The target is a DUF5333 domain-containing protein from Rhodobacterales.

Target sequence: MTLRPLCLTLAALLTSAPAFADLKDERRISEGLITVGIAYEISEVCPDISARKIRGLRYLLALKSAASGLGYSSDEIDAYIDDDVEKDRLEVIARQRLAALGARKGDVAAHCAVGRAQVAQDTQVGRLLNPR

Starting minibinder: DEDDDDDISEEDWRLFFEAARRGDADGAIEYLREGLERLKNPKVREEFLRLLGKKDNRELRRIIREKAAELRRKLGEFFALFLAFRLLLR

The predicted pose of the binder on its target:
Amino acid sequence: MTLRPLCLTLAALLTSAPAFADLKDERRISEGLITVGIAYEISEVCPDISARKIRGLRYLLALKSAASGLGYSSDEIDAYIDDDVEKDRLEVIARQRLAALGARKGDVAAHCAVGRAQVAQDTQVGRLLNPR
Amino acid sequence: DEDDDDDISEEDWRLFFEAARRGDADGAIEYLREGLERLKNPKVREEFLRLLGKKDNRELRRIIREKAAELRRKLGEFFALFLAFRLLLR
Repeated sequence: MTLRPLCLTLAALLTSAPAFADLKDERRISEGLITVGIAYEISEVCPDISARKIRGLRYLLALKSAASGLGYSSDEIDAYIDDDVEKDRLEVIARQRLAALGARKGDVAAHCAVGRAQVAQDTQVGRLLNPR
Repeated sequence: DEDDDDDISEEDWRLFFEAARRGDADGAIEYLREGLERLKNPKVREEFLRLLGKKDNRELRRIIREKAAELRRKLGEFFALFLAFRLLLR
């Protein structure tokens, strides 16, 4: 007979959350991913604005460093990134924020205007864009 | 430094994203490596090339092949950035 089921139950009460719940609750990580997604959506829709891909990749490396500094393992970070439900959730938020900024789906001119405003206001989104 | 992005053309990026979207894992990895080799800042170039080579492309190939249909959907560049993020984090 083993007491591992009892010990497991007690440990579960003490830890309470699965690994995905913790990264999902890390707003710096999810907000950073949303920021990158907004910038790339603007650059995809607006022909006059390009995304700064190297700057974006360096920004993602900084997000990884932040997650690692919080104690998340590479496996936990990979599992979070590979979570299709979380990916869909972040895509919905990115589109909602673009709409709130005035850039509705299909509106090319509005996406260009939002992108230029983000650059002019020196937002994190704007730092990832190269206006022409 | 913001000038690093001037070293890689939009056409170079387009070739990478189009290869990834069609599931051409070998082509996508080759375009990405060729683009990174154009970076003029040796510290930045060596950092990203090390990350690409250190992250064996076997897993990246599998991801590209399995996710090609999603890459052809909306926010394709957002998803391709998730692939790059995953490569650089592994």

Every structure and binding outcome here is computed, and none has been measured.

## Design 1: W13F

W13F, in the binder's first helix, is predicted to boost binding substantially. The tryptophan lies against target K53 and I54, while the smaller phenylalanine keeps only K53. The binder's acidic N-terminal loop also rearranges: its D4 gains a salt bridge to target R55 and a backbone hydrogen bond to target R52, while its D5 gives up contacts. The smaller ring may let that loop settle better against this basic patch. This design becomes the baseline.

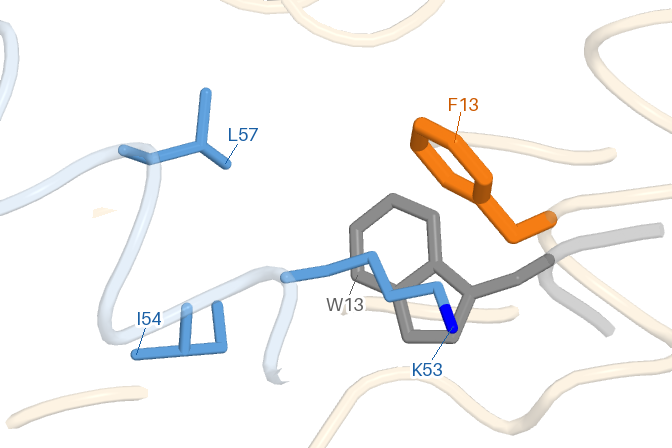
W13F beside target K53, I54 and L57, with the old side chain in gray, the new one in orange and target residues in blue. These views use one predicted model apiece and draw its polar contacts as dashes; the text goes by what most predictions agree on, which may be fewer bonds.

## Design 2: F85M

The model makes the binder less likely to bind with F85M, in its last helix. The phenylalanine covers a hydrophobic patch formed by target L60, L61 and I81. Methionine loses L61, and binder R90 loses its salt bridges to target D75 and D78. A slim, flexible chain probably fills the patch less well, so F85 stays.

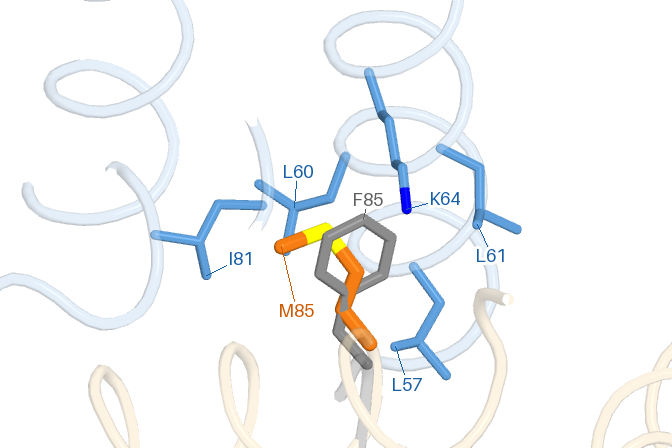
F85M with target L57, L60, L61, K64 and I81.

## Design 3: F85L

F85L is predicted to be harmless, though it offers no gain. Leucine reaches target L60, L61 and I81 just as the ring does. Read alongside methionine, this suggests that covering the whole patch matters more than being aromatic. The baseline is unchanged.

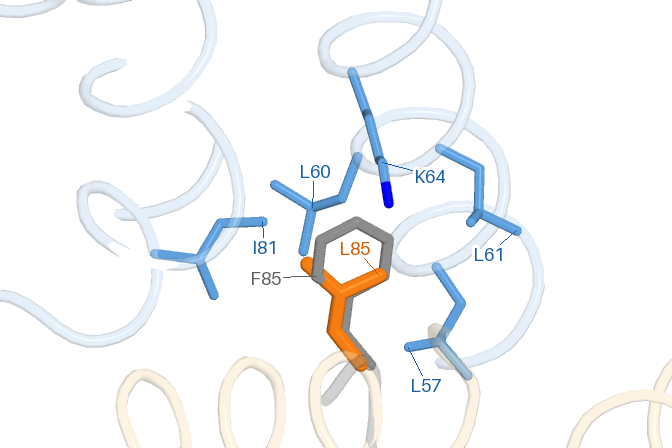
F85L with target L57, L60, L61, K64 and I81.

## Design 4: K67Q and L75N

Together, K67Q and L75N are predicted to stabilize the complex. Binder K67, in the fourth helix, forms salt bridges with target D82 and D84 but also sits near the positive target K87. Glutamine gives up both the attraction and the repulsion, and only grazes D84. In the loop that follows, binder L75 has no steady partner, and asparagine just brushes target E44.

Easing the repulsion or replacing a possibly exposed leucine could each help, and the credit cannot be divided. Both swaps enter the baseline.

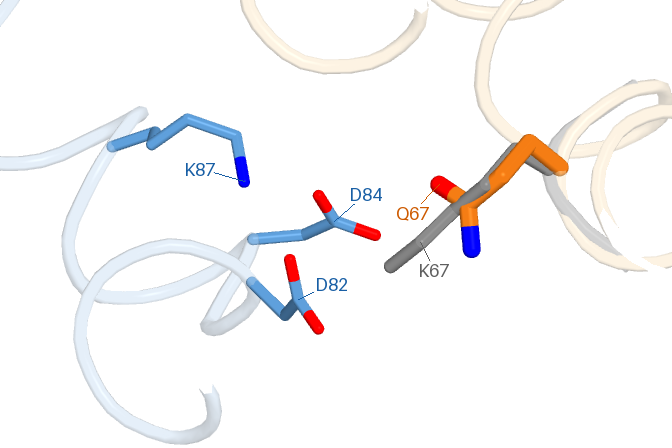
K67Q near target D82, D84 and K87.

## Design 5: R86E

Reversing the charge in the binder's last helix with R86E is predicted to diminish binding. The arginine rests against target D82 and forms a salt bridge with it. Glutamate puts a negative charge beside that same aspartate, and trading attraction for repulsion is the likely cost. R86 stays.

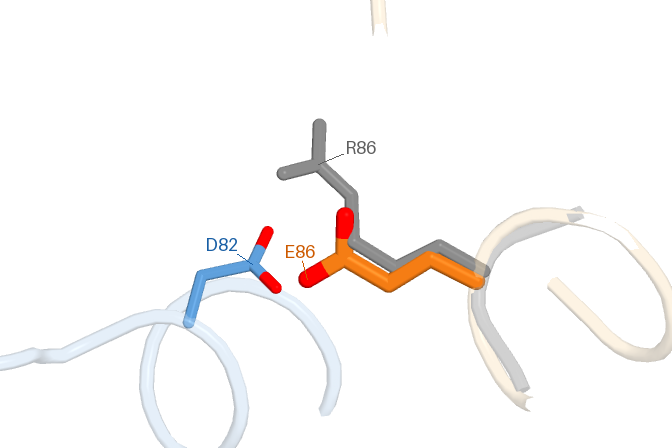
R86E next to target D82.

## Design 6: D3E, F82L and R90P

Predicted binding is about the same with D3E, F82L and R90P. Binder position 3 has no lasting target contact with either acid. At position 82, in the last helix, leucine keeps target L60, I81 and K87 but falls short of L33. The terminal proline exchanges the arginine's salt bridges to target D78 and D82 for backbone hydrogen bonds with target K64 and S74. Gains and losses may cancel, and none of the swaps is kept.

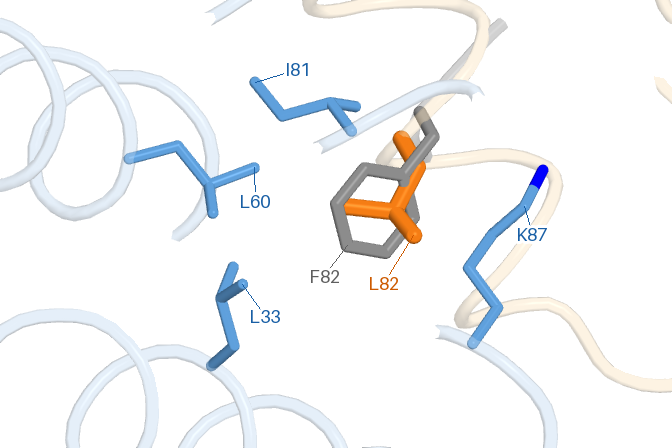
F82L among target L33, L60, I81 and K87.

## Design 7: L15R, G76S and F82L

The combination of L15R, G76S and F82L leaves the binder about as likely to bind, by the model. Binder position 15, in the first helix, has no steady target contact before or after. The loop residue G76 barely reaches target E44, whereas serine hydrogen-bonds to target E91. Binder L82 again loses target L33 and keeps its other partners. The new polar contact brings no evident net benefit, so the baseline stands.

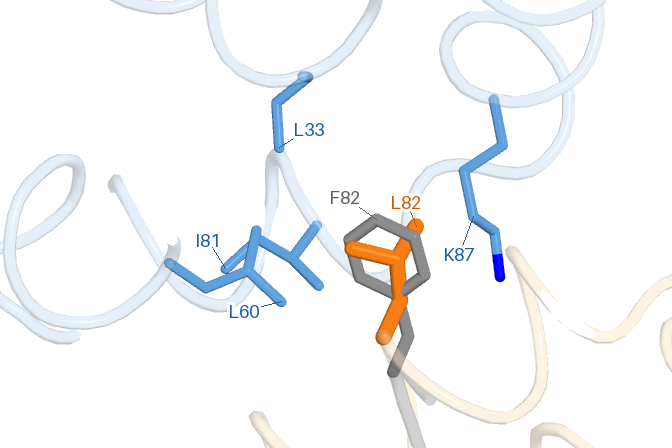
F82L with target L33, L60, I81 and K87.

## Design 8: F48L, Q67K and F85L

F48L, Q67K and F85L together are predicted to destabilize the complex severely. Binder F48, in the third helix, spans target I54, L57 and R58, but leucine reaches only I54. The restored binder K67 regains a salt bridge to target D82, along with its unfavorable proximity to target K87. Binder L85 holds target L57, L60 and L61 but loses I81.

Since F85L alone is tolerated on an earlier baseline, suspicion falls on the other swaps, or on shrinking two rings that both border target L57. All three are dropped.

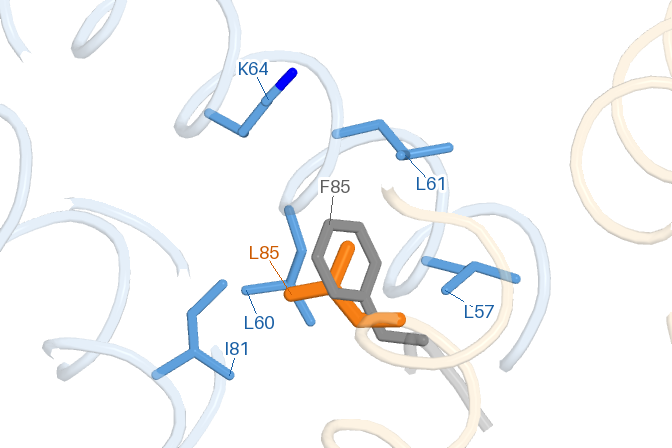
F85L against target L57, L60, L61, K64 and I81.

## Design 9: S9Y

S9Y makes no real difference to predicted binding. This position lies in the loop just before the binder's first helix, and neither serine nor tyrosine holds a contact with the target. Nearby, binder D7 gains a salt bridge to target K53, without apparent benefit. The serine stays.

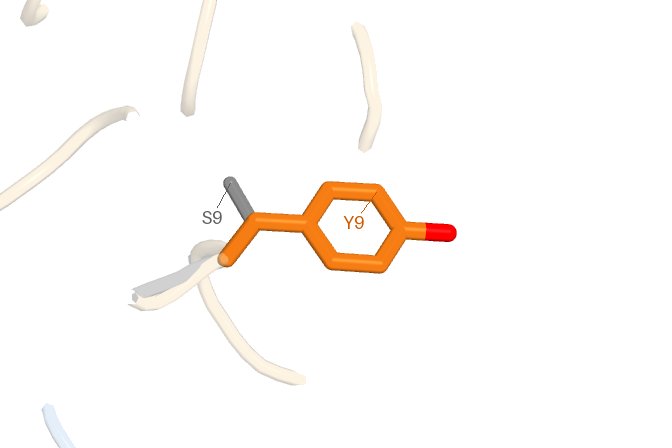
S9Y, with no target residue close enough to be drawn.

## Design 10: E77P

The model treats E77P as harmless. Near the start of the binder's last helix, the glutamate leans on target Y40 and makes a backbone hydrogen bond with target E44. Proline loses that bond but sits against both residues. Proline is often tolerated in a helix's first turn, which may be why it fits here. With nothing gained, E77 remains.

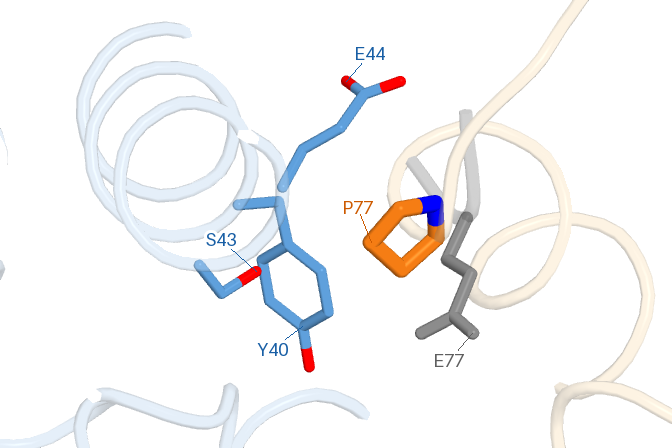
E77P beside target Y40, S43 and E44.

## Design 11: V44T, F82L and L89S

V44T, F82L and L89S are predicted to be helpful as a set. Binder position 44, in the third helix, only skims target I54 and R58 as either valine or threonine. Binder L82 keeps target L60 and K87, letting go of L33 and I81. Near the binder's C terminus, L89 lies on target L57 and L61, while serine hydrogen-bonds to target K64 instead.

Binder Q67 also gains a hydrogen bond to target K87, and binder K74 a salt bridge to target E91. Both appear in the earlier, neutral designs containing F82L, so they are unlikely to explain the gain alone. A polar residue beside target K64 may contribute, but no swap is isolated. All three join the baseline.

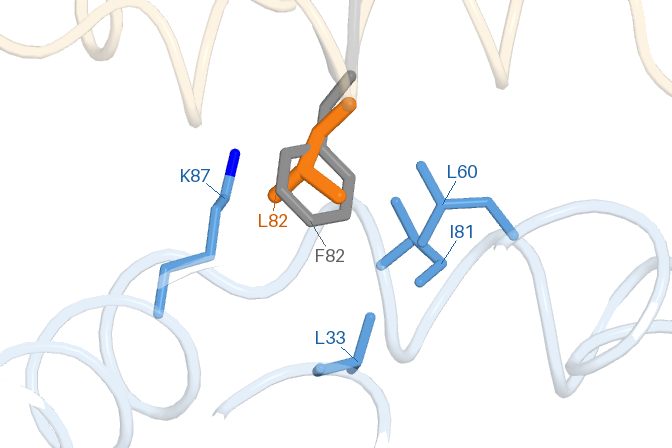
F82L near target L33, L60, I81 and K87.

## Design 12: L82E

With L82E, the binder is less likely to bind, by the model. Glutamate forms a salt bridge with target K87 but abandons the leucine's contact with target L60, and binder Q67 loses its hydrogen bond to K87. Phenylalanine and leucine both reach L60, which suggests that nonpolar contact is worth more here than an ion pair. L82 is retained.

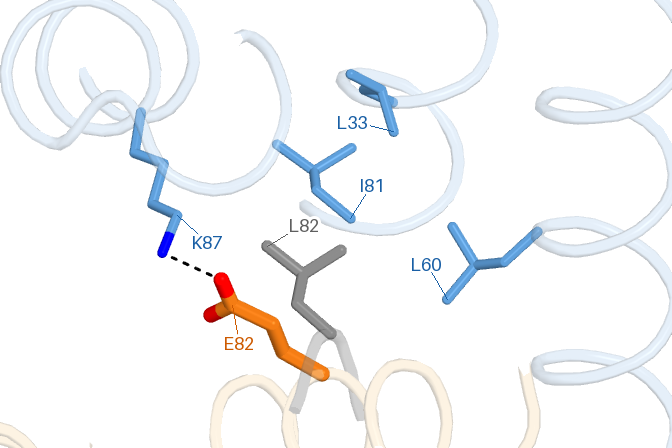
L82E among target L33, L60, I81 and K87.

## Design 13: D4K, I8Y and L88Y

A large drop in predicted binding follows D4K, I8Y and L88Y. In the binder's N-terminal loop, D4 has a salt bridge to target R55 and a backbone hydrogen bond to target R52. Lysine loses both and brings positive charge to an already basic patch.

The tyrosines keep the partners of the residues they replace: target K53 and I54 for binder position 8, and target L57 for position 88 in the last helix. The charge reversal is the most visible change, but the added bulk could also be responsible. The baseline holds.

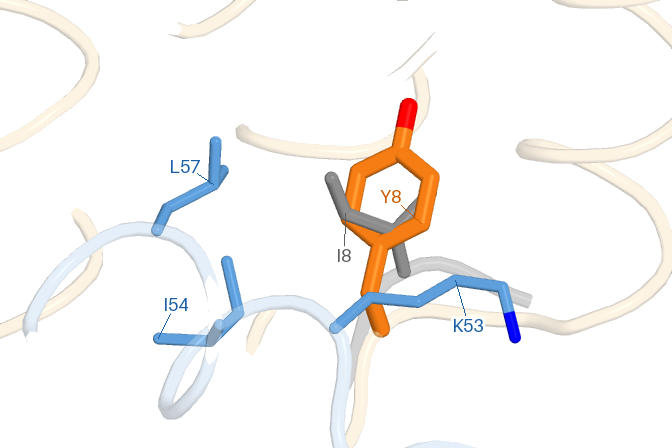
I8Y beside target K53, I54 and L57.

## Design 14: D5P

D5P is predicted to be neutral. The aspartate, in the binder's N-terminal loop, only brushes target N130, and proline has no steady partner. Neighboring binder D4 loses its bonds to target R52 and R55 with no apparent cost, so losing those bonds probably does not explain the drop in design 13 by itself. The swap is not carried forward.

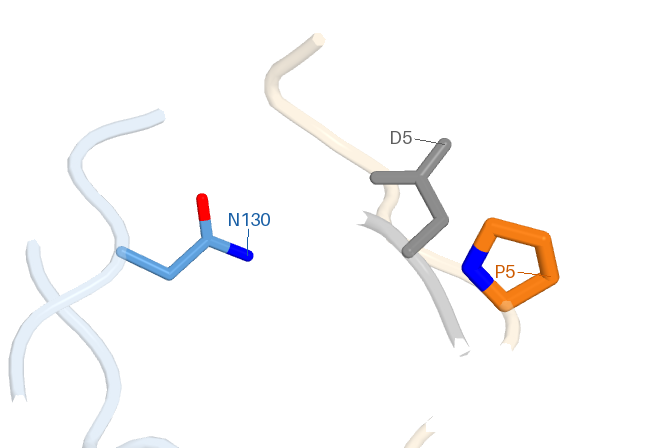
D5P near target N130.

## Design 15: L88E

L88E is predicted to be very harmful. Binder L88 sits against target L57, whereas glutamate moves over to target L61, placing a charge against a nonpolar side chain. Along the same helix, binder R86 loses its packing against target I81 and D82. The mismatch plausibly disturbs how the helix sits, and L88 stays.

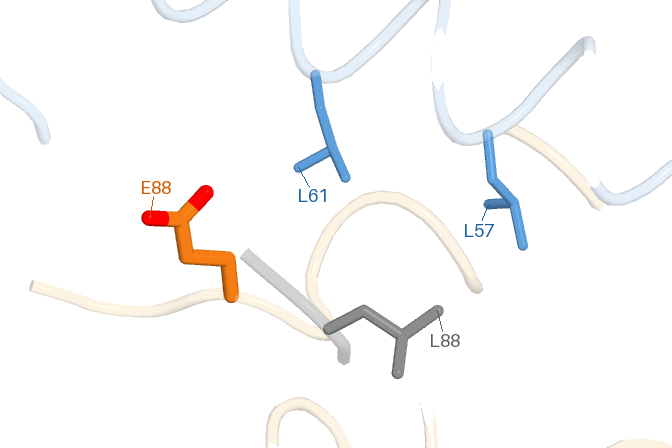
L88E with target L57 and L61.

## Design 16: L88P

L88P is predicted to diminish binding sharply. Proline gives up target L57 and makes only glancing contact with target L61 and K64. Farther up the helix, binder F78 loses target Y40 and binder F79 loses target E91. Unlike at position 77, proline here comes late in the helix, where its missing backbone NH probably disrupts the last turn. Leucine is kept.

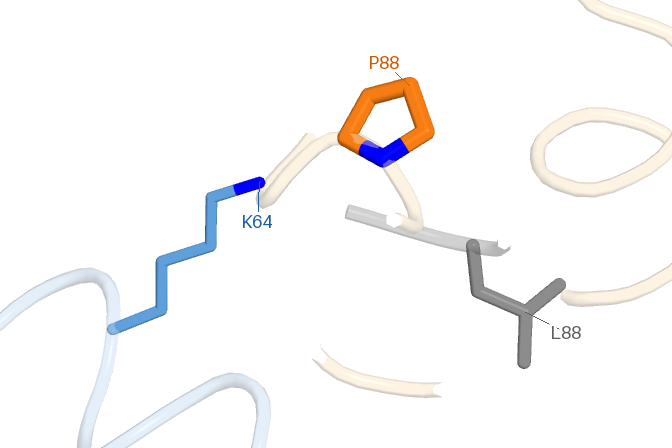
L88P near target K64, with the old binder superimposed on the new pose.

## Design 17: Q67L, L81A and R86E

By the model, Q67L, L81A and R86E make the binder far less likely to bind. Binder Q67 touches target D82 and hydrogen-bonds to target K87, and leucine does neither. Binder L81, in the last helix, nestles among target Y40, K53, G56, L57 and L60, of which alanine retains only Y40. Binder E86 replaces salt bridges to target D78 and D82 with repulsion near D82.

R86E is already unfavorable alone, and emptying the space at position 81 probably adds to the damage, though the shares are unknown. None is adopted.

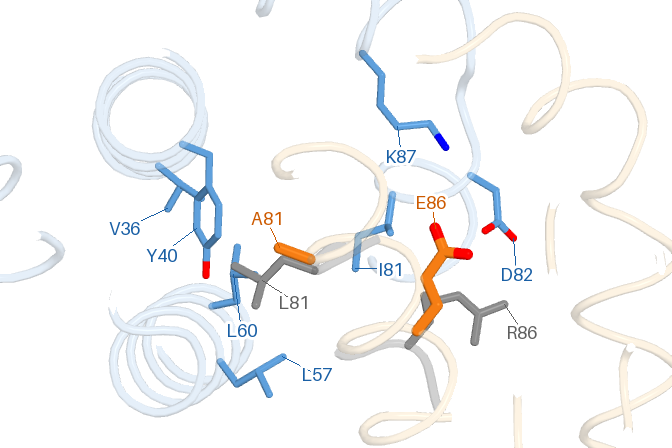
L81A and R86E with target V36, Y40, L57, L60, I81, D82 and K87.

## The final design

Design 11 is the best overall. It carries W13F, V44T, K67Q, L75N, F82L and L89S, and is much more likely to bind than the starting design, by the model, with a confidently predicted interface.

Final sequence: DEDDDDDISEEDFRLFFEAARRGDADGAIEYLREGLERLKNPKTREEFLRLLGKKDNRELRRIIREQAAELRRKNGEFFALLLAFRLLSR

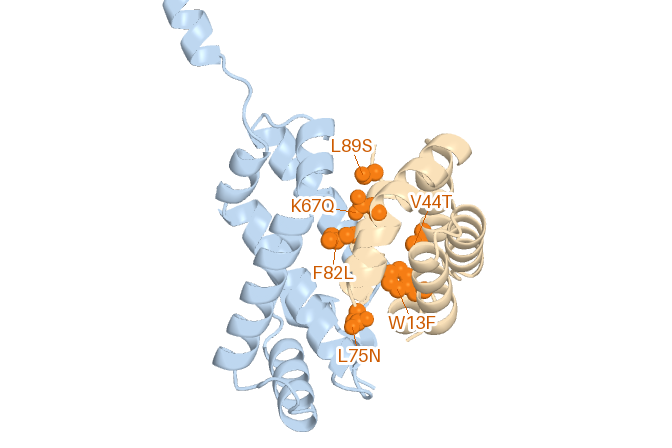
The final complex, with the target in pale blue, the binder in pale orange and the side chains that differ from the start as orange spheres.

## What this target wants

The predictions favor a helix that lays hydrophobic side chains across target V36, Y40, L57, L60, L61 and I81. Binder F78, L81, L82, F85 and L88 supply them, with F48 reaching in from another helix. Position 85 accepts phenylalanine or leucine better than methionine, position 82 prefers a nonpolar residue to glutamate, and position 88 does best with leucine among the residues tried. The evidence for bulk at 48 and 81 comes only from combined swaps, and F78 is untested.

Around that core, the model favors arginine at binder position 86, facing target D78 and D82, and phenylalanine over tryptophan at position 13, beside target K53. Neutral polar residues at binder positions 44, 67, 75 and 89 belong to favorable combinations, though their separate worth is unknown.

The predictions argue against glutamate at binder positions 82, 86 or 88, proline late in the last helix, and probably trimming several core side chains at once. An extra salt bridge at the edge is not expected to make up for lost hydrophobic packing.